The starting design is a 117-residue nanobody modelled against a putative zinc ribbon domain-containing protein from bacteria, possibly just one domain of it. All structures here are computed, and every verdict on binding comes from a prediction of the interface rather than a measurement.

Target: MEERKFCQCCGMPLDKPADAGTEANGSPSADYCRYCYQKGAFTAPDATMDDIIAFNLKFNAENGHPFGPQEEAEKMMRSWFPTLKRWQKA

Starting nanobody: QVQLVESGGGLVQSGDSLRLSCTASGRTASIAVMGWYRQAPGKRRELVADIIFESSTNYADSVKGRFTISRDNTKDTVYLQMNSLKPEDTAVYYCNAETSMLGTQYWGKGTQVTVSS

The predicted pose of the binder on its target:
């Protein structure tokens, strides 16, 4: 089985070429989705990890809870997101 | 679950300006992208401009330097300032919104822009 990749900013699955963001030269990002990363830059460069989790929880509530109940989705993201490249300590 | 209402279209002369507005209502908190597409008779709908959140913009080559997209998330509203209009810009302009992640798209009913020479 192929390893599934996720956006290293917001956790979105990167299942299709169109899901990828873009580097400054237009080539597809290996790490970030099109909603988080465009032309070599984050679309919300000042956002904190908490800001991204909050946005994802609003998405979850508005779209029928595709990530499961709100409390469980939040716990999962708070456990997982610190391991994502954008949120790791340098 | 999201409704988009455009305004600002009309008939103008070559060289004029117009400003389009589109307001989203409903379950808008998950919207990542708002933008404008246009369709002239007998042509495919084409992207004119979009904006991801409030800062990451894209423009069609044919409108670069003449059109400016901006977004006010406090009003769930996207604007398209269209300067130096040409007859080639004549089309129905559609507002579009796209959610993050699932990429669910919503479309407005469109507003006619007609540019006479």
């Amino acid at each position: 089985m192929e390893e599934r990749k996720f956006c290293q900013c917001c956790g979105m699955p990167l299942d299709k070429p169109a899901d990828a963001g873009t580097e400054a030269n237009g080539s597809p990002s290996a790490d970030y989705c099109r909603y988080c990363y465009q032309k070599g830059a984050f679309t919300a460069p000042d956002a904190t990890m908490d800001d991204i989790i909050a946005f994802n929880l609003k998405f979850n509530a508005e779209n029928g809870h595709p990530f499961g109940p709100q409390e469980e989705a939040e716990k999962m993201m708070r456990s997982w997101f610190p391991t994502l490249k954008r949120w790791q300590k340098a | 679950q999201v409704q988009l209402v455009e305004s600002g279209g009309g008939l103008v002369q070559s060289g004029d300006s117009l400003r389009l507005s589109c307001t989203a209502s409903g379950r808008t908190a998950s919207i990542a992208v708002m933008g404008w597409y246009r369709q002239a008779p007998g042509k495919r709908r084409e992207l004119v401009a979009d904006i991801i959140f409030e800062s990451s913009t894209n423009y069609a080559d044919s409108v670069k330097g003449r059109f400016t997209i901006s977004r006010d998330n406090t009003k769930d509203t996207v604007y398209l300032q269209m300067n130096s209009l040409k007859p080639e810009d004549t089309a129905v302009y559609y507002c579009n919104a796209e959610t993050s992640m699932l990429g669910t798209q919503y479309w407005g009913k469109g507003t006619q822009v007609t540019v006479s020479s």

Residues are numbered sequentially along each chain, not by an antibody scheme. The nanobody uses all three binding loops. CDR1 lies against a target helix carrying Lys58, Phe59 and Glu62. CDR2 meets the target's loop residues Tyr35, Gln38, Lys39 and Thr43, while CDR3 reaches its Arg34, Tyr35, Met12 and several phenylalanines. Each design edits the template, meaning the best sequence so far, and is compared with it.

## Arginine at 52

Problem: What does I52R do in CDR2?

Solution: It is predicted to destabilize the complex severely. The template's Ile52 nestles against target Tyr35, Gln38 and Thr43, whereas the arginine design cannot be placed reliably. A long, charged side chain probably suits this spot less than a compact, nonpolar one. The template stays.

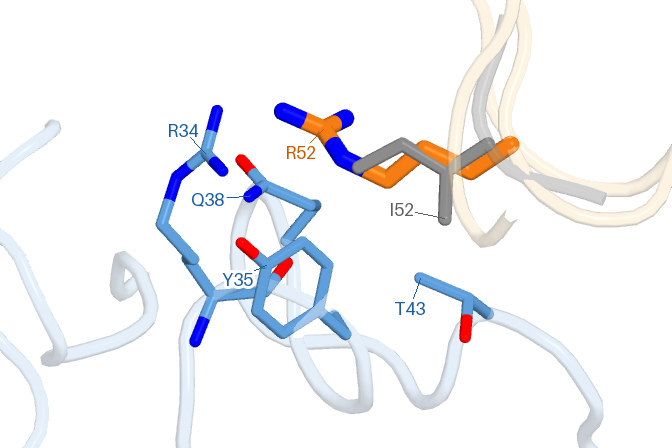
I52R laid onto the template's pose near target Arg34, Tyr35, Gln38 and Thr43, with the old side chain gray, the new one orange and target residues blue. Each close-up shows one of several predicted models, with close polar atoms joined by dashes; the discussion ignores those that don't recur across predictions.

## Methionine at 103

Problem: How does CDR3 respond to G103M?

Solution: Binding is predicted to diminish sharply, so the edit is dropped. Binder Gly103 only grazes target Tyr35, and methionine leaves no dependable model of the complex. There may be little room here, or the loop may need glycine's backbone freedom.

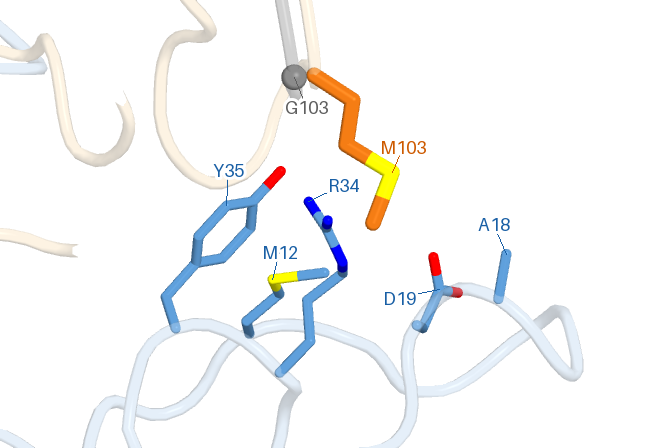
G103M with target Met12, Ala18, Asp19, Arg34 and Tyr35.

## Tyrosine at 100

Problem: What follows from S100Y in CDR3?

Solution: This edit is expected to enhance affinity greatly. Binder Ser100 rests only against target Phe55, but tyrosine also reaches Cys10, Met12, Tyr35 and Phe59. The ring seems to fill a largely nonpolar hollow that serine leaves open, outweighing the contact that binder Met101 loses with target Asn56. This design becomes the template.

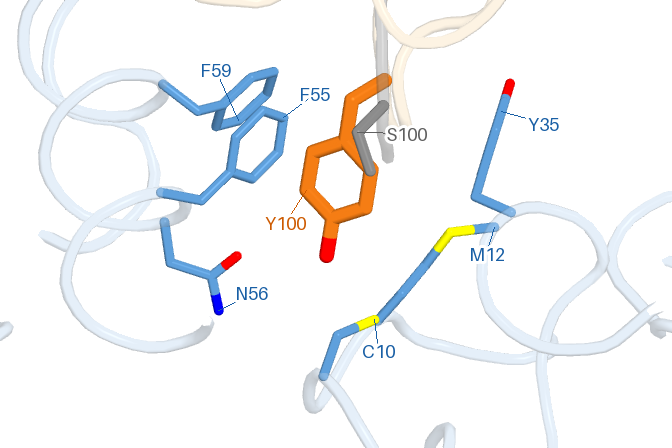
S100Y among target Cys10, Met12, Tyr35, Phe55, Asn56 and Phe59.

## Isoleucine at 103

Problem: How does G103I fare in CDR3?

Solution: It is predicted to destabilize the complex badly and is set aside. Glycine's light brush with target Tyr35 gives way to an uncertain binding arrangement. Since both flexible methionine and branched isoleucine do poorly, bulk itself, or the loss of glycine's flexibility, is the likely trouble.

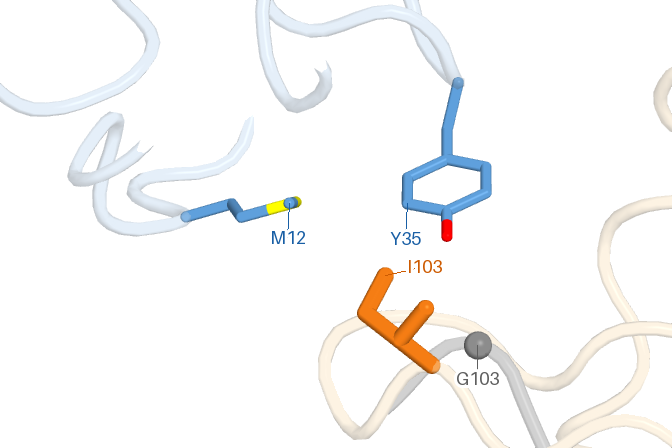
G103I beside target Met12 and Tyr35.

## Leucine at 52

Problem: What is the effect of I52L in CDR2?

Solution: Affinity is expected to fall steeply, and Ile52 stays. Leucine still touches target Tyr35 and Thr43 but loses Gln38, and binder Val33 loses its contact with Tyr35. Leucine and isoleucine are equally large and similarly nonpolar, so the position of the branch appears to matter.

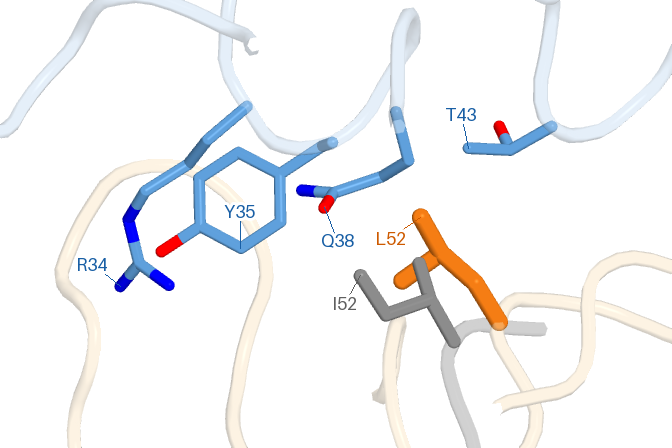
I52L with target Arg34, Tyr35, Gln38 and Thr43.

## Proline at 98, phenylalanine at 102

Problem: What happens with E98P/L102F in CDR3?

Solution: The pair is predicted to diminish binding drastically and is discarded. In the template, Glu98 forms a salt bridge with target Arg34 and both hydrogen-bonds to and leans on Tyr35, while Leu102 touches target Phe59. The edited nanobody has no trustworthy placement. Proline cannot supply glutamate's polar bonds and phenylalanine may crowd its site, but their effects cannot be separated.

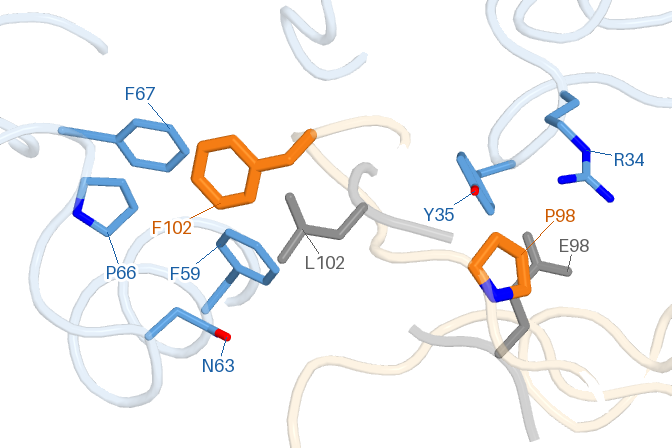
E98P/L102F with target Arg34, Tyr35, Phe59, Asn63, Pro66 and Phe67.

## Aspartate at 100

Problem: Where does Y100D in CDR3 lead?

Solution: A large drop in affinity is expected, so Tyr100 remains. Aspartate keeps target Tyr35 and Phe55 but no longer reaches Cys10, Met12 or Phe59. Like serine, it is probably too small for the hollow, and it also brings a charge into nonpolar surroundings.

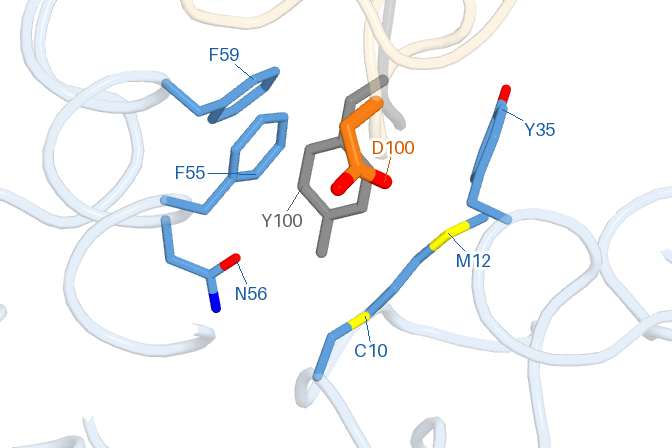
Y100D among target Cys10, Met12, Tyr35, Phe55, Asn56 and Phe59.

## Aspartate at 58

Problem: What does N58D change in CDR2?

Solution: It is predicted to boost binding. Binder Asn58 hydrogen-bonds to target Lys39, and aspartate turns that link into a salt bridge. The two side chains have nearly the same shape, so the gain probably comes from pairing opposite charges. The template takes on this edit.

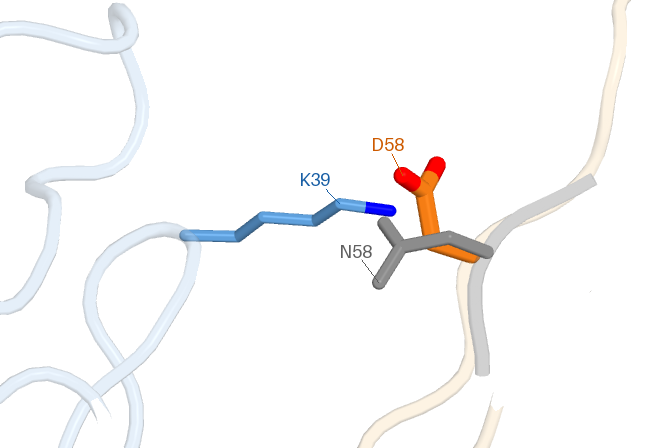
N58D with target Lys39.

## Aspartate at 57

Problem: How does T57D in CDR2 compare with the template?

Solution: Predicted binding is essentially unchanged. Both threonine and aspartate hydrogen-bond to target Lys39 through the binder's backbone, which may explain why the side chain matters little. Binder Glu98 picks up close contact with target Tyr35, without evident benefit. The template keeps Thr57.

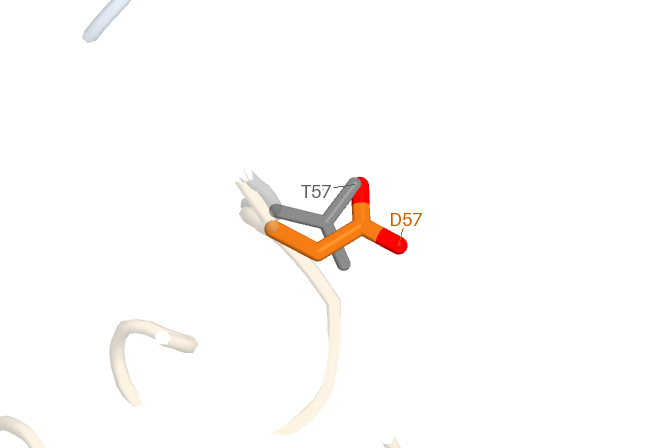
T57D, with no target residue close enough to be drawn.

## Glycine at 32

Problem: What comes of A32G in CDR1?

Solution: The edit is expected to reduce affinity and is not kept. Binder Ala32 sits against target Tyr35, while glycine makes no lasting contact. Even a methyl group seems useful beside this ring, though glycine may also loosen the loop.

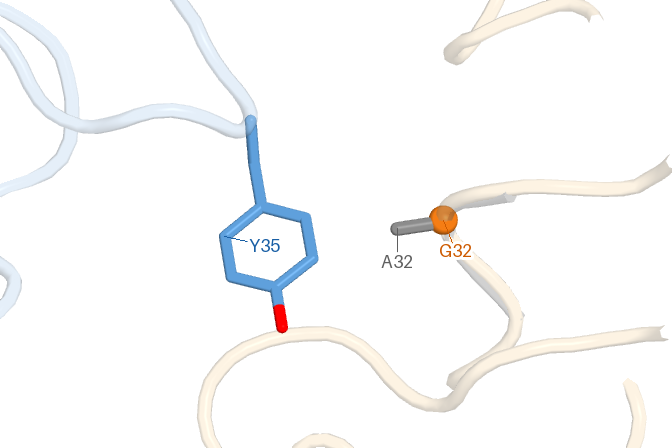
A32G next to target Tyr35.

## Lysine at 30

Problem: What does S30K mean for CDR1?

Solution: The complex is predicted to be strongly destabilized, so Ser30 stays. Serine hydrogen-bonds to target Glu62 and Asn63, and its backbone also bonds to Glu62. With lysine, the model finds no convincing fit. Although its charge complements glutamate, lysine is probably too long to replace a small hydroxyl group held close to the helix.

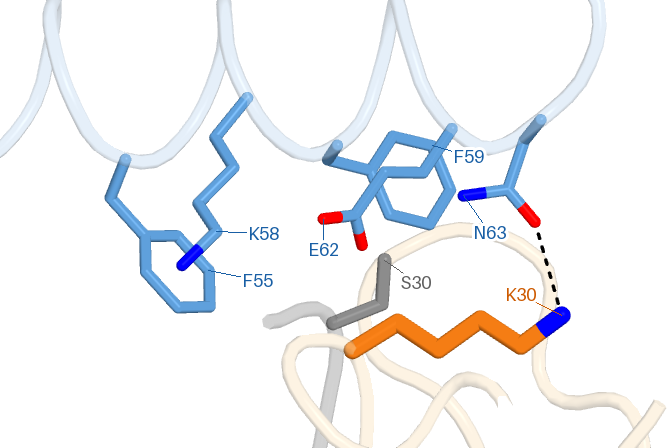
S30K with target Phe55, Lys58, Phe59, Glu62 and Asn63.

## Leucine at 31, arginine at 101

Problem: How does I31L/M101R, spanning CDR1 and CDR3, perform?

Solution: Together the edits are predicted to stabilize the complex, and both enter the template. Binder Ile31 only skims target Phe55, and leucine has no consistent contact. Arg101 lies against target Met12, Phe59 and Phe67 just as methionine does, presumably using its long hydrocarbon stem.

Elsewhere, binder Tyr100 gains a hydrogen bond to target Asn56 but loses Met12. Binder Glu98 settles against target Tyr35, while binder Phe53 loses touch with that ring. The new hydrogen bond may help, but neither edit can be credited alone.

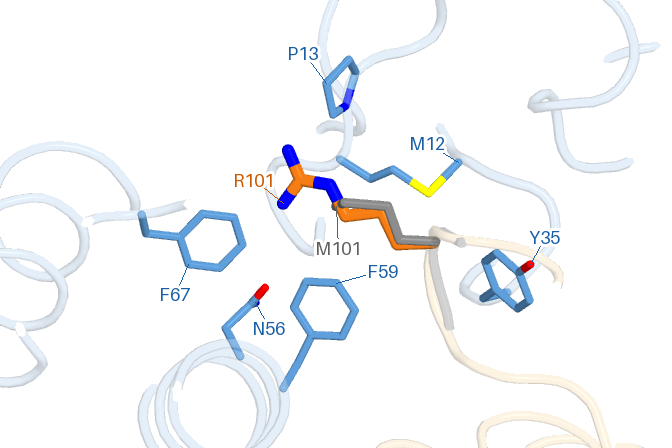
M101R with target Met12, Pro13, Tyr35, Asn56, Phe59 and Phe67.

## Glutamate at 101

Problem: What results from R101E in CDR3?

Solution: It is predicted to diminish binding substantially and is rejected. Glutamate keeps target Met12 and Phe59 but loses Phe67. Binder Tyr100 regains Met12, yet in CDR1, Arg27 and Ser30 lose their close fit against target Glu62 and Phe59, respectively. A shorter, negative side chain seems less suited to this nonpolar patch than methionine or arginine.

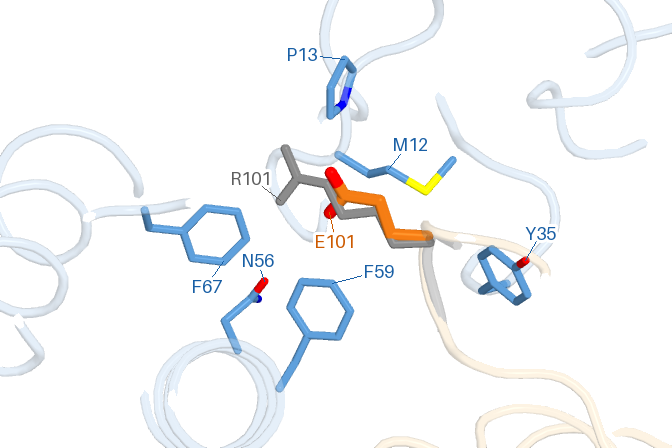
R101E with target Met12, Pro13, Tyr35, Asn56, Phe59 and Phe67.

## Isoleucine at 101

Problem: How does R101I in CDR3 turn out?

Solution: Affinity is expected to be much reduced, leaving Arg101 in place. Isoleucine touches the same target residues, Met12, Phe59 and Phe67, and binder Tyr100 even adds close contact with target Asn56. The contacts therefore do not explain the loss. The site may prefer the long, unbranched reach that methionine and arginine share.

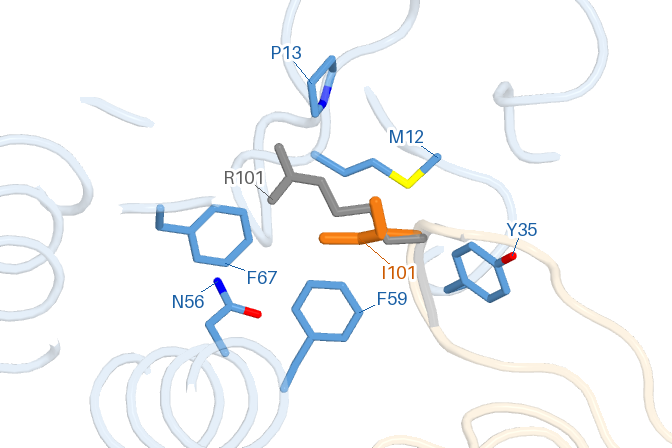
R101I with target Met12, Pro13, Tyr35, Asn56, Phe59 and Phe67.

## Glycine at 30

Problem: What is the outcome of S30G in CDR1?

Solution: This edit is predicted to diminish binding, and the template is unchanged. Serine's hydrogen bonds to target Glu62 and Asn63 disappear, along with its snug contact with Phe59. Glycine merely brushes Phe55, Phe59 and Glu62. Taken with the lysine result, this suggests a need for a small side chain that can hydrogen-bond.

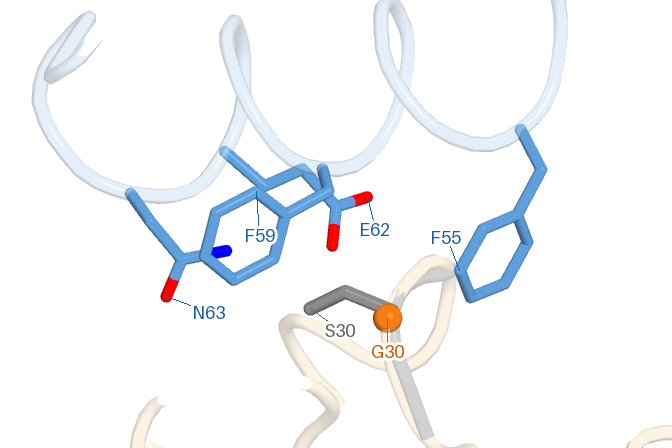
S30G with target Phe55, Phe59, Glu62 and Asn63.

## Glycine at 52, tryptophan at 100

Problem: What does I52G/Y100W do across CDR2 and CDR3?

Solution: The combination is predicted to destabilize the complex heavily and is dropped. In the template, Ile52 meets target Tyr35, Gln38 and Thr43, while Tyr100 sits among Cys10, Tyr35, Phe55 and Phe59 and bonds to Asn56. No reliable arrangement emerges after the edits. Glycine removes a well-fitted side chain, and tryptophan is bulkier and lacks tyrosine's hydroxyl, so either or both could be responsible.

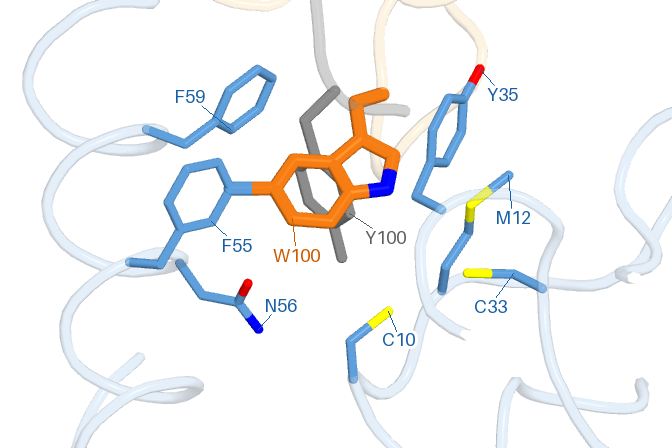
Y100W among target Cys10, Met12, Cys33, Tyr35, Phe55, Asn56 and Phe59.

## Isoleucine at 98, phenylalanine at 101

Problem: How does CDR3 take E98I/R101F?

Solution: Expected affinity is far lower, so neither edit is kept. The template's Glu98 engages target Arg34 and Tyr35, and its Arg101 lies along Met12, Phe59 and Phe67. The new design's position on the target is uncertain. Isoleucine cannot form a salt bridge, and phenylalanine may be too rigid for its site. Both designs that replace Glu98 fare poorly, but each carries another edit.

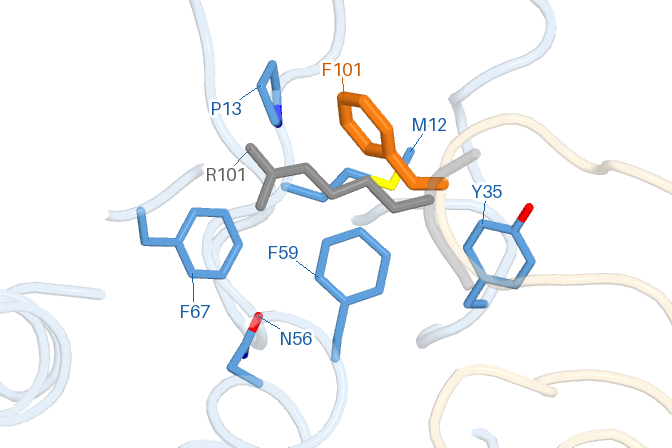
R101F laid onto the template's pose near target Met12, Pro13, Tyr35, Asn56, Phe59 and Phe67.

## Serine at 29

Problem: What does A29S bring to CDR1?

Solution: It is expected to leave affinity about the same. Serine preserves alanine's contact with target Lys58 and its backbone hydrogen bond to Glu62, and adds a side-chain bond to Glu62. That bond may do little more than replace one with water. The template retains Ala29.

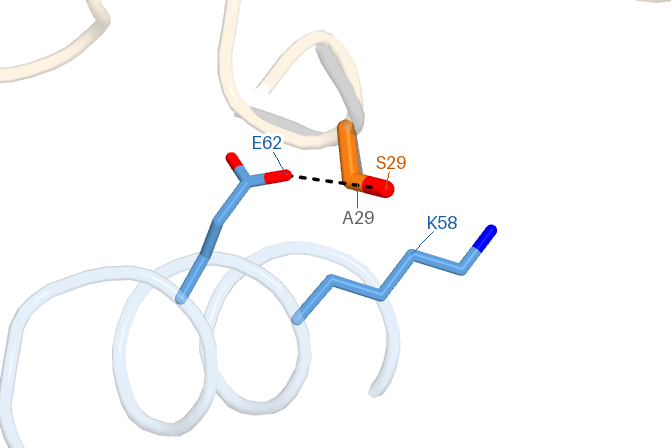
A29S with target Lys58 and Glu62.

## The resulting nanobody

The best design carries I31L/N58D/S100Y/M101R. It is predicted to bind far more strongly than the starting nanobody, and its interface is modelled with confidence.

Final nanobody: QVQLVESGGGLVQSGDSLRLSCTASGRTASLAVMGWYRQAPGKRRELVADIIFESSTDYADSVKGRFTISRDNTKDTVYLQMNSLKPEDTAVYYCNAETYRLGTQYWGKGTQVTVSS

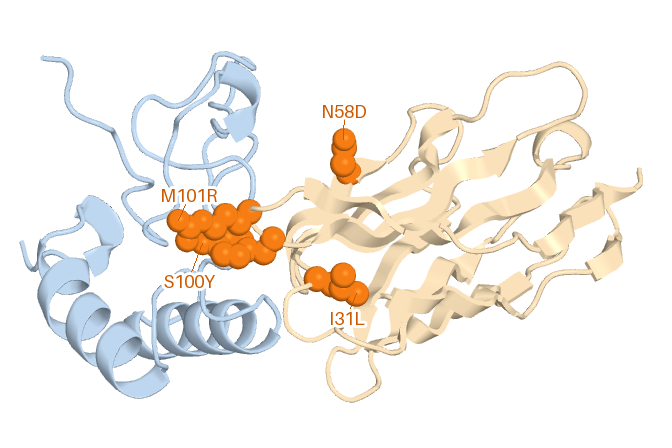
The whole final complex, with the target pale blue, the binder pale orange and the side chains that differ from the start as orange spheres.

## What this target wants

In CDR3, the predictions favor tyrosine at binder position 100, set among target Cys10, Tyr35, Phe55 and Phe59, over small serine or charged aspartate. Position 101 appears to want a long, flexible side chain across target Met12, Phe59 and Phe67. Arginine, introduced alongside Leu31, does much better there than glutamate or isoleucine. Glycine is favored over bulky residues at 103.

In CDR2, the predictions favor isoleucine at 52, where even leucine is costly, and aspartate at 58 to pair with target Lys39. Keeping binder Glu98 opposite target Arg34 also looks prudent, although it is never changed alone.

In CDR1, they favor serine at 30 for its bonds to target Glu62 and Asn63, and alanine at 32 against target Tyr35. Glycine at either position and lysine at 30 are best avoided. Positions 29 and 57, which bond to the target through their backbones, tolerate the edits tried but show no predicted gain.